A glutamate sits on a loop of our target, a lipoyl domain-containing protein from Pseudomonadota, in the patch where a nanobody is modeled to land. We will follow that nanobody as a script mutates it, each time starting from the best design so far, the parent sequence. The complexes are all computer models, and the binding outcomes are predicted from them rather than measured.

The target: MSAVSLNVDAWKDIDPATEALVDKWLVAEGAAVRAGQVLANVVLVKSNMDVVAPASGRLERILVKPGETFGKGKPIAELKESA

The starting nanobody: QVQLQESGGGLVQAGGSLRLSCAASGSTSSINSMGWYRQAPGKEREFVAAIFRSGDIRYADSVKGRFTISRDNAKNTVYLQMNSLKPEDTAVYYCAVTLLPDLARKYWGQGTQVTVSS

This is the structural model for those sequences.
């Protein structure tokens, strides 16, 4: 299992109590995905950002749903990698 | 709009305890986080602790193990239990709240003074 998360570099110089908001998921649980594919749109400090698949595989579970928030370092989904 | 009222500050000897409260009123249904910052004289305001809608809790390293944040959702009130207080905890403590969907904007209380004497 690999964690799907917003790149930690996006959080540079941001107040440690800040969370991002998941705007929408572009893929459903169980969907096949490719490395680099945009999986979700999130908002961090008024910036819209994409969260991408770190590897090809299957989006096994969504941990943070649309309208929910997450902090730096928190996975928003789990990916089961394929070869 | 949200209005914040802190209470519970005061003078306490080192090693003592205080409990701060912050009650939110107004447009409280969209609160995403409630927490505490503090500002000592001549220093920048610093993060102390926060509790999020998700139930996630964060503490600054300097207070971890000594301070406990909790909330009463029915009263829209957050509490900061401060134990084992040290003189370096002396500061004005500010309640801070964020609201969905614009999480970048913080709403601040007026602050409550905490003074820890040696």
């Amino acid at each position: 299992m690999s964690a799907v998360s917003l790149n930690v570099d996006a959080w540079k110089d941001i107040d440690p109590a800040t969370e991002a908001l998941v705007d929408k998921w572009l893929v459903a649980e169980g969907a096949a995905v490719r490395a680099g594919q945009v999986l979700a749109n999130v908002v961090l400090v008024k910036s819209n950002m994409d969260v991408v698949a770190p590897a090809s595989g299957r989006l096994e579970r969504i941990l943070v749903k649309p309208g929910e928030t997450f902090g730096k370092g928190k996975p928003i989904a789990e990916l089961k990698e394929s070869a | 709009q949200v209005q914040l009222q802190e209470s519970g500050g005061g003078l306490v000897q080192a090693g003592g305890s205080l409990r701060l409260s912050c009650a939110a009123s107004g447009s409280t249904s969209s609160i995403n986080s409630m927490g505490w910052y503090r500002q000592a004289p001549g220093k920048e305001r610093e993060f102390v602790a926060a509790i999020f809608r998700s139930g996630d809790i964060r503490y600054a390293d300097s207070v971890k193990g000594r301070f406990t944040i909790s909330r009463d959702n029915a009263k829209n009130t957050v509490y900061l239990q401060m134990n084992s207080l040290k003189p370096e905890d002396t500061a004005v403590y500010y309640c801070a709240v964020t609201l969905l969907p614009d999480l970048a904007r913080k709403y601040w209380g007026q602050g409550t003074q905490v003074t820890v004497s040696s």

Numbering runs straight along each chain, with no antibody scheme, and mutations are always in the binder. The glutamate is target E19. At the start, binder N32 in CDR1 hydrogen bonds to it and to target T69, while binder F52 in CDR2 and L103 in CDR3 rest against it. Binder Y37 and K106 hold a second acid, target D15.

The first design is N32->S + S54->Y + L100->W. According to the prediction, it binds far worse than the starting nanobody. It shortens the side chain linking target E19 and T69, and puts large rings at two underused positions: 54 in CDR2, which has no steady contact, and 100 in CDR3, which only grazes target L21, G67 and T69. No reliable pose emerges, so contacts cannot tell us which change hurts.

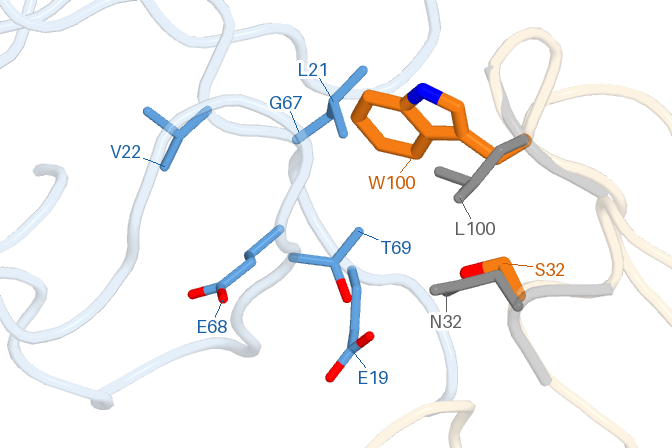
L100->W and N32->S laid onto the parent pose near target E19, L21, G67 and T69, with old side chains gray, new ones orange and target residues blue. Only one of the repeated predictions is pictured each time, with dashes for its possible hydrogen bonds; the text counts only contacts that most of the models share.

Once D56->N + R58->Y + L103->R + A104->G is in the sequence, affinity is expected to be much lower. Neutralizing binder D56 should ease its repulsion with target E19. But the design also replaces R58, which bonds to the backbone of target P16, and the nonpolar CDR3 side chains lying against target E19, T69 and V45. Those losses may outweigh the relief, though the complex is too uncertain to say.

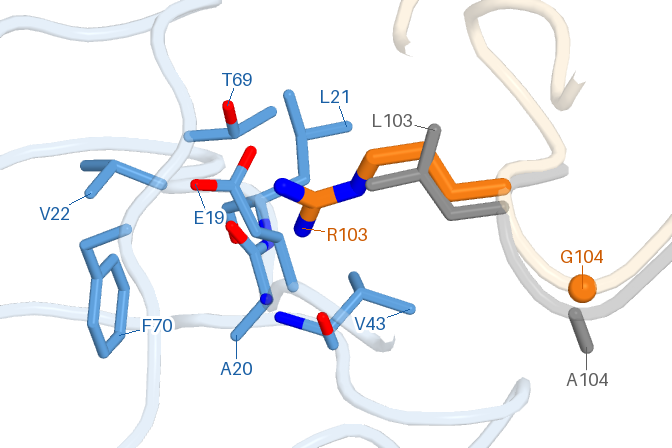
L103->R and A104->G laid onto the parent pose, near target E19, L21 and T69.

A quick pass on R58->P + L100->Y + L103->I: it seems to hurt predicted binding badly. Proline cannot supply the arginine's hydrogen bond to target P16, and it constrains the CDR2 backbone. Isoleucine reshapes the surface that meets target E19 and T69. Without a dependable pose, these remain suspects.

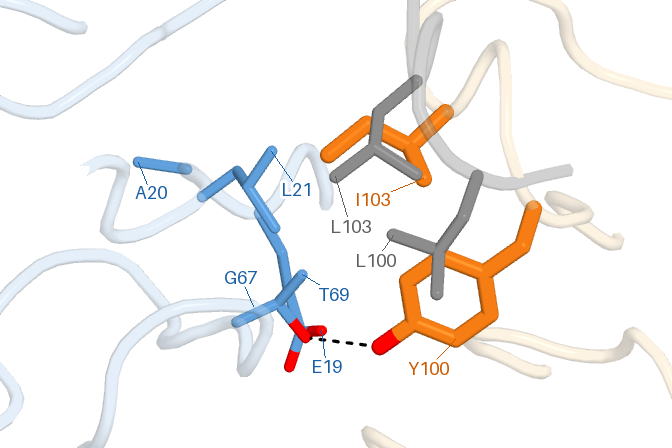
L103->I and L100->Y beside target E19, L21, G67 and T69.

The prediction has R58->I + D102->W + A104->F + K106->H binding far worse than the parent sequence, still the original nanobody. Two CDR3 salt bridges lose their binder halves, D102 to target K46 and K106 to target D15, and the arginine that reaches target P16 goes too. Giving up so much polar pairing is a plausible cause, but the binder cannot be placed with confidence.

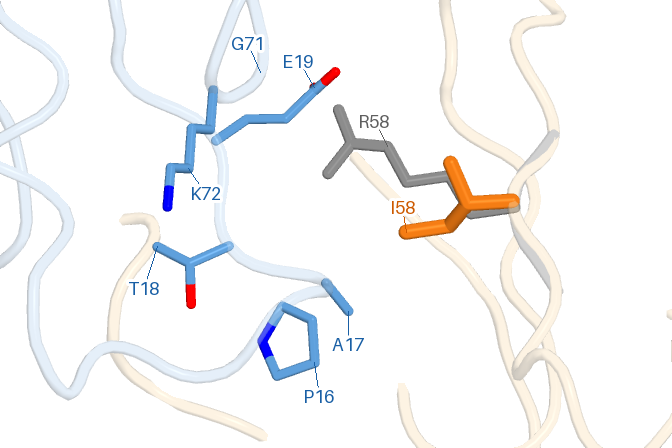
R58->I laid onto the parent pose, near target P16, A17 and K72.

With N32->S + I57->A + L100->W in place, computed affinity is much higher. Binder S32 lets go of target T69 but keeps the hydrogen bond to E19. W100 lies against target L21 and bonds to the backbone of G67, a double job that suits tryptophan's broad ring and NH group. Position 57 in CDR2 has no steady contact before or after.

The neighbors adjust too. Binder S33 now hydrogen bonds to the backbone of target A17 and, through its own backbone, to E19, while binder A50 meets A17. The repulsion between binder D56 and target E19 disappears, as does the bond from binder R58 to target P16. Two of these mutations also appear in the first design, so their company evidently matters. All three carry forward in the new parent sequence.

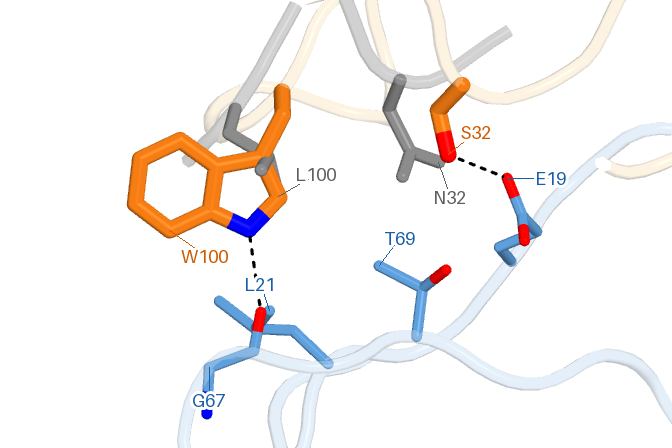
N32->S and L100->W with target E19, L21, G67 and T69.

At a glance, S32->N + T98->I + P101->R + A104->F seems to cost a great deal of predicted binding. Binder N32 regains target T69, I98 reaches target A17, F104 stays on target V45, and R101 finds no partner. Yet the backbone bond from binder S33 to target E19 vanishes, along with packing by binder F47 on target A17 and binder F52 on target G71. The larger side chains may keep the loops from seating closely.

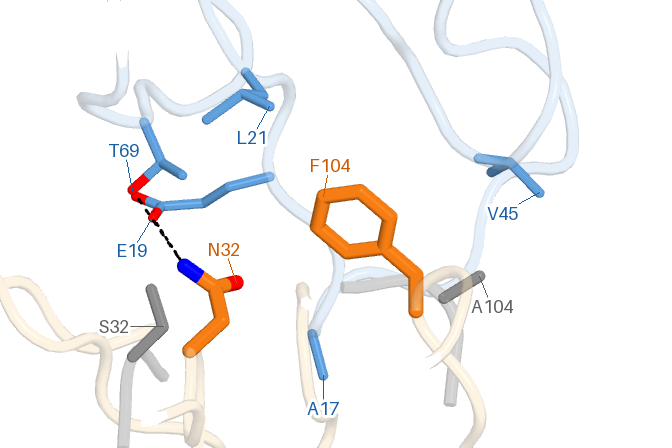
A104->F and S32->N with target E19, V45 and T69.

According to the model, S29->F + F52->L + S54->Y + D102->I binds better than the parent sequence. In CDR2, Y54 spreads its ring over target E68 and T69, where serine made no lasting contact. The smaller L52 keeps target A17 and E19 while releasing G71. Target E19 gains packing from binder S33 and a backbone hydrogen bond from binder R53. Binder W100 settles against target G67, though binder F47 leaves A17. Neither F29 nor I102 steadily touches the target.

All four mutations join the parent sequence. Y54 is also part of the unsuccessful first design, so perhaps it needs the smaller neighbor at 52, although nothing tests that pair alone.

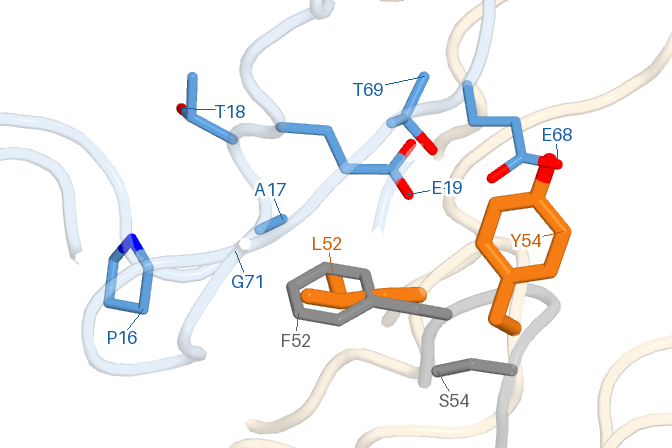
F52->L and S54->Y with target A17, E19, E68 and T69.

Once S32->N + S33->V + L52->I + R53->Q is introduced, predicted affinity falls sharply. All four positions touch target E19 in the parent sequence. Valine lacks the hydroxyl that binder S33 offers to the backbone of target A17, and both valine and isoleucine branch close to the main chain. Crowding is a reasonable guess, with no trustworthy pose to confirm it.

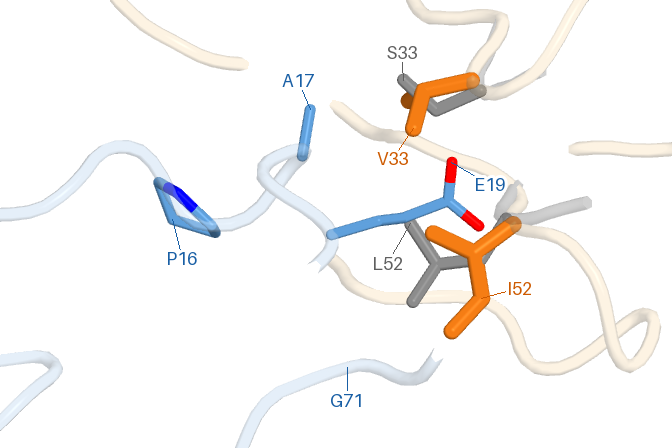
L52->I and S33->V laid onto the parent pose, near target P16, A17 and E19.

A quick look at S32->L + Y54->S + R105->D: modeled binding seems to suffer heavily. Leucine cannot hydrogen bond to target E19, and serine has no ring to cover target E68 and T69. Binder R105 has no steady partner, but reversing its charge may be unwelcome near an acidic site. The model finds no convincing arrangement.

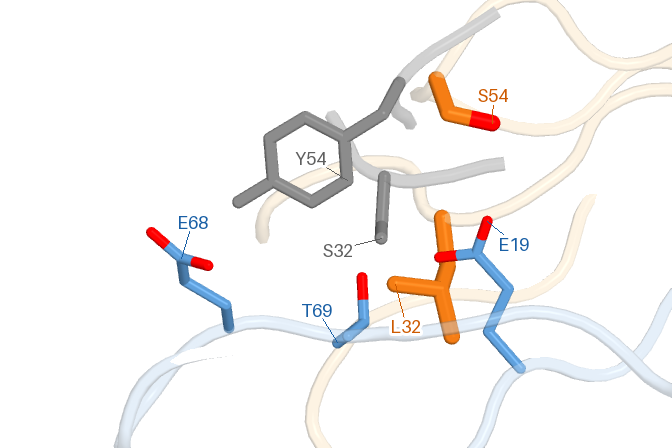
S32->L and Y54->S with target E19, E68 and T69.

The S33->D + A50->P + Y54->R + R58->L variant is predicted to bind far worse than the parent sequence. Aspartate brings a negative charge right beside target E19, a likely source of repulsion. The others replace residues touching target A17, E68 and T69, as well as binder R58, which by now bonds to the backbone of target K72. The resulting pose is unresolved.

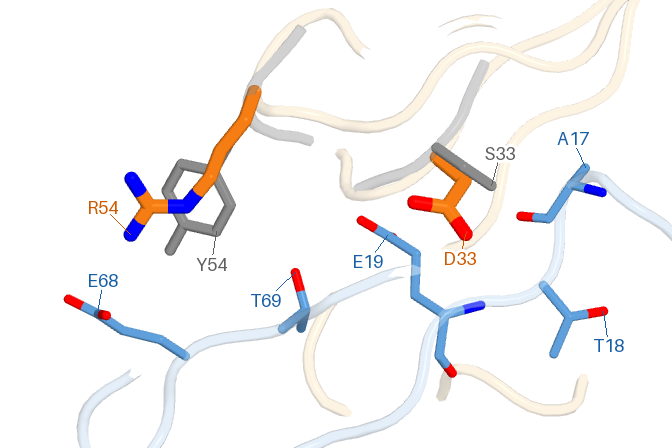
S33->D and Y54->R laid onto the parent pose, near target A17, E19, E68 and T69.

With F29->S + S32->N + Y54->S in the sequence, expected affinity is much lower. All three restore starting residues. Position 29 stays out of the interface, and S54 merely brushes target E19 and K74 instead of covering E68 and T69. Binder N32 still bonds to target E19, but its neighbor S33 loses both its backbone bond and its packing there. Keeping the hydrogen bond at 32 is apparently not enough.

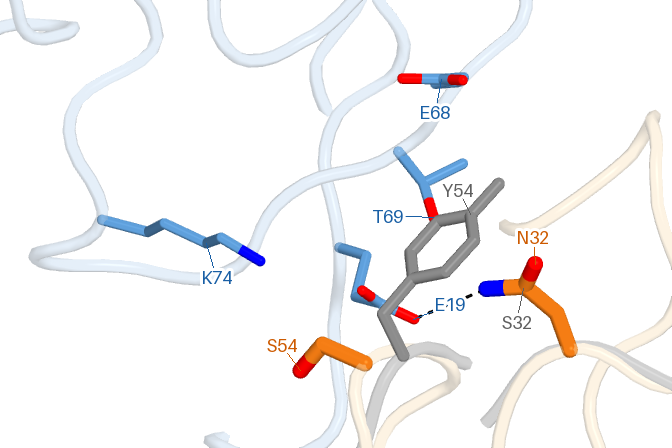
S32->N and Y54->S with target E19, E68, T69 and K74.

A quick pass on S32->T + R53->Y + R58->K + L103->F: it seems to weaken predicted binding greatly. The first three preserve their hydrogen bonds to target E19 or K72. F103, however, loses the leucine's hold on target E19 and T69. Binder S33 also loses its contacts with E19, and binder Y54 slips off T69. Even conservative swaps may add more bulk than this fit allows.

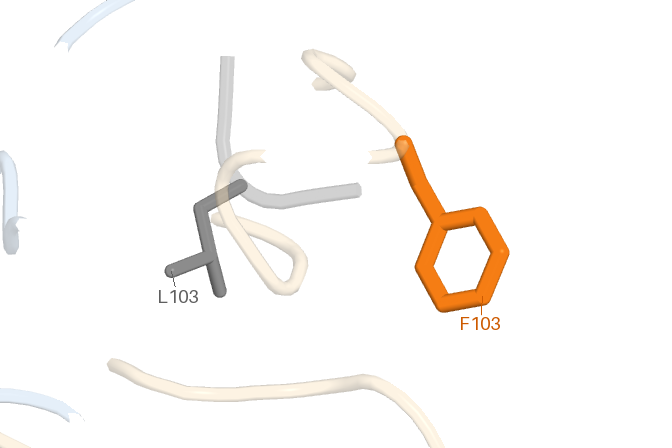
L103->F with the old binder laid onto the new pose, and no target residue near enough to draw.

By the prediction, S32->D + R53->Y + K106->P binds far more weakly than the parent sequence. Charge offers an explanation at both target acids: D32 would face E19 with a like charge, and P106 cannot form the lysine's salt bridge to D15. That reasoning rests on the parent structure, since this design has no clear docking.

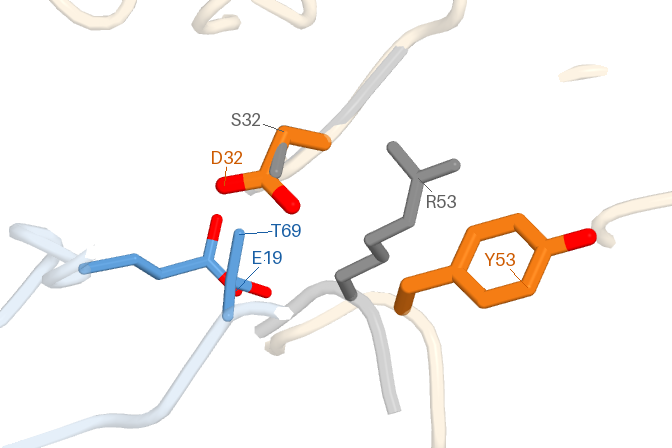
S32->D and R53->Y laid onto the parent pose, near target E19 and T69.

Once Y54->S + D56->S + W100->L + A104->F goes in, computed affinity is lower. The ring over target E68 and T69 is gone, as is the salt bridge that binder D56 makes with target K74 in the parent sequence. L100 touches target T69 instead of L21 and G67. In return, binder F104 reaches target K46 as well as V45, and binder R58 meets target P16. The drop is milder than the others so far, possibly because binder S32 and S33 keep their grip on E19.

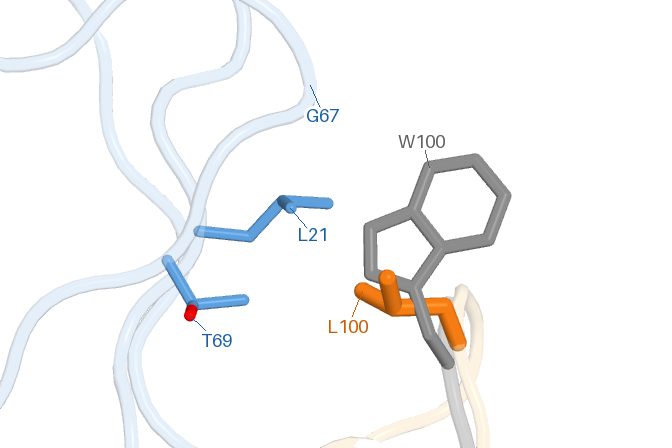
W100->L with target L21, G67 and T69.

At first look, A50->V + W100->V + K106->M seems very damaging to predicted binding. Valine adds bulk where binder A50 sits against target A17, yet at 100 it is probably too short to span target L21 and G67. Methionine has roughly lysine's length but no charge for target D15. No firm pose is available to separate these effects.

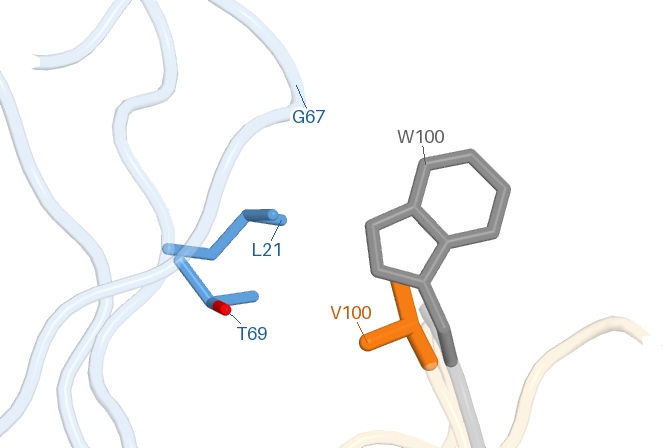
W100->V laid onto the parent pose, near target L21, G67 and T69.

According to the prediction, S32->L + Y54->S + W100->L + A104->Y binds far worse than the parent sequence. Binder S54 and L100 drop out of contact, while Y104 rests on target V45 and K46. This resembles the design with the milder drop, but now L32 only skims target E19 and T69, and binder S33 loses its hold on E19. The comparison points toward position 32 without isolating it.

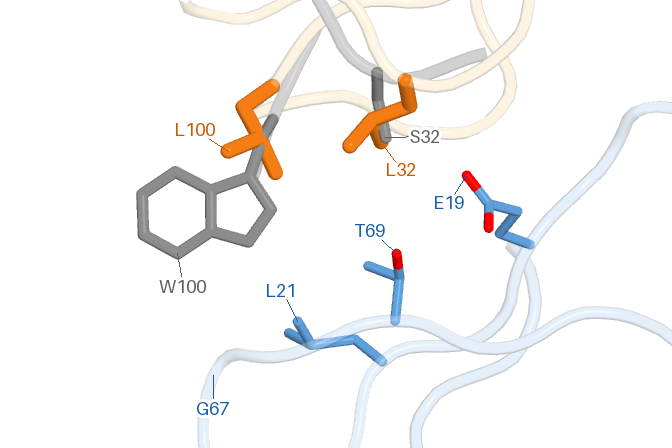
W100->L and S32->L with target E19, L21, G67 and T69.

With S32->G + R53->Q + Y54->L + T98->A in place, modeled affinity is much lower. Glycine has no hydroxyl for target E19, which suggests that smallness alone does not suffice. Q53 keeps the backbone bond to E19 and adds a bond to target T69, but L54 hardly reaches T69 and A98 has no steady contact. Binder S33 and L103 stop packing against E19, and binder W100 loses its bond to target G67.

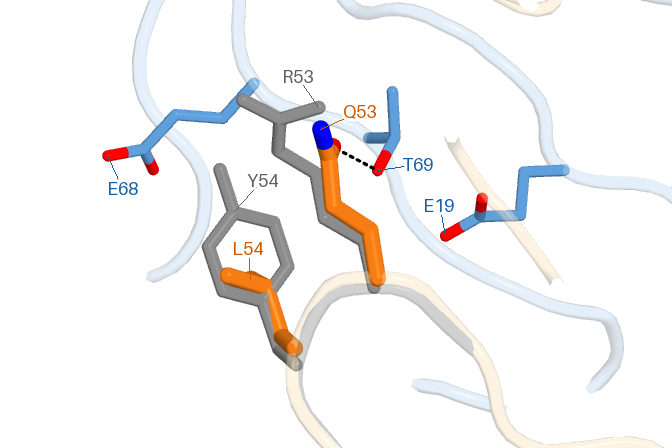
R53->Q and Y54->L with target E19, E68 and T69.

A quick check of S32->D + L52->P + P101->L: predicted binding seems to fall steeply. An acid again confronts target E19, and proline replaces the leucine covering target A17 and E19. CDR3 loses a proline that only brushes target L21 but may help shape the loop. The pose is too uncertain to assign blame.

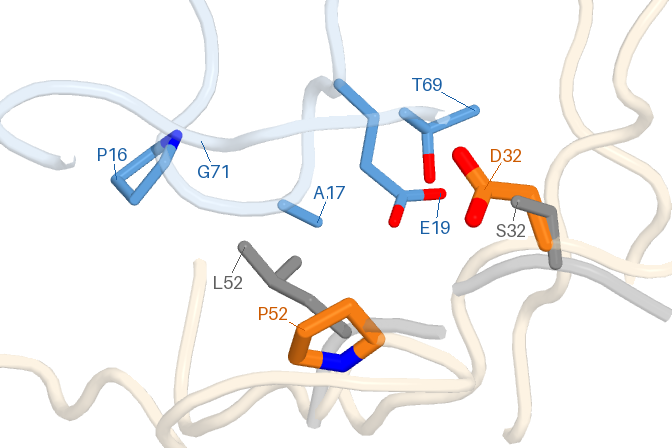
L52->P and S32->D laid onto the parent pose, near target A17, E19 and T69.

The best design overall carries S29->F + N32->S + F52->L + S54->Y + I57->A + L100->W + D102->I. It is predicted to bind far better than the starting nanobody, with moderate confidence in the modeled interface.

Its sequence: QVQLQESGGGLVQAGGSLRLSCAASGSTFSISSMGWYRQAPGKEREFVAAILRYGDARYADSVKGRFTISRDNAKNTVYLQMNSLKPEDTAVYYCAVTLWPILARKYWGQGTQVTVSS

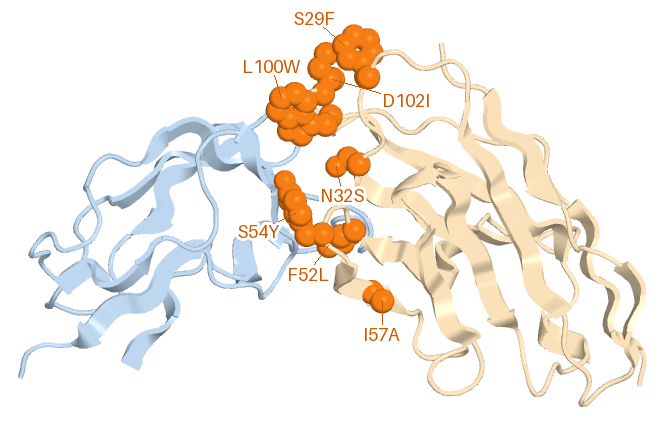
The whole final complex, with the target pale blue, the binder pale orange and side chains that differ from the start as orange spheres.

What the predictions favor is a close, uncharged set of contacts around target E19. Small serines at binder 32 and 33 and the backbone at 53 supply hydrogen bonds, with leucines at 52 and 103 packed alongside. Aromatic rings extend the interface: tryptophan at binder 100 over target L21 and G67, and tyrosine at binder 54 over target E68 and T69.

Around that center, the favored design pairs binder K106 and Y37 with target D15, binder D56 with target K74, and binder R58 with the backbone of target K72. Nonpolar binder F47, A50 and A104 meet target P16, A17 and V45, respectively.

Because mutations always arrive in groups, the cautions are patterns rather than single-residue verdicts. The predictions disfavor acids at binder 32 or 33, anything larger or smaller than serine at 32, prolines at contact positions, and giving up the rings at 54 and 100 or the charge at 106. In these models, a new contact elsewhere does not make up for a looser hold on target E19.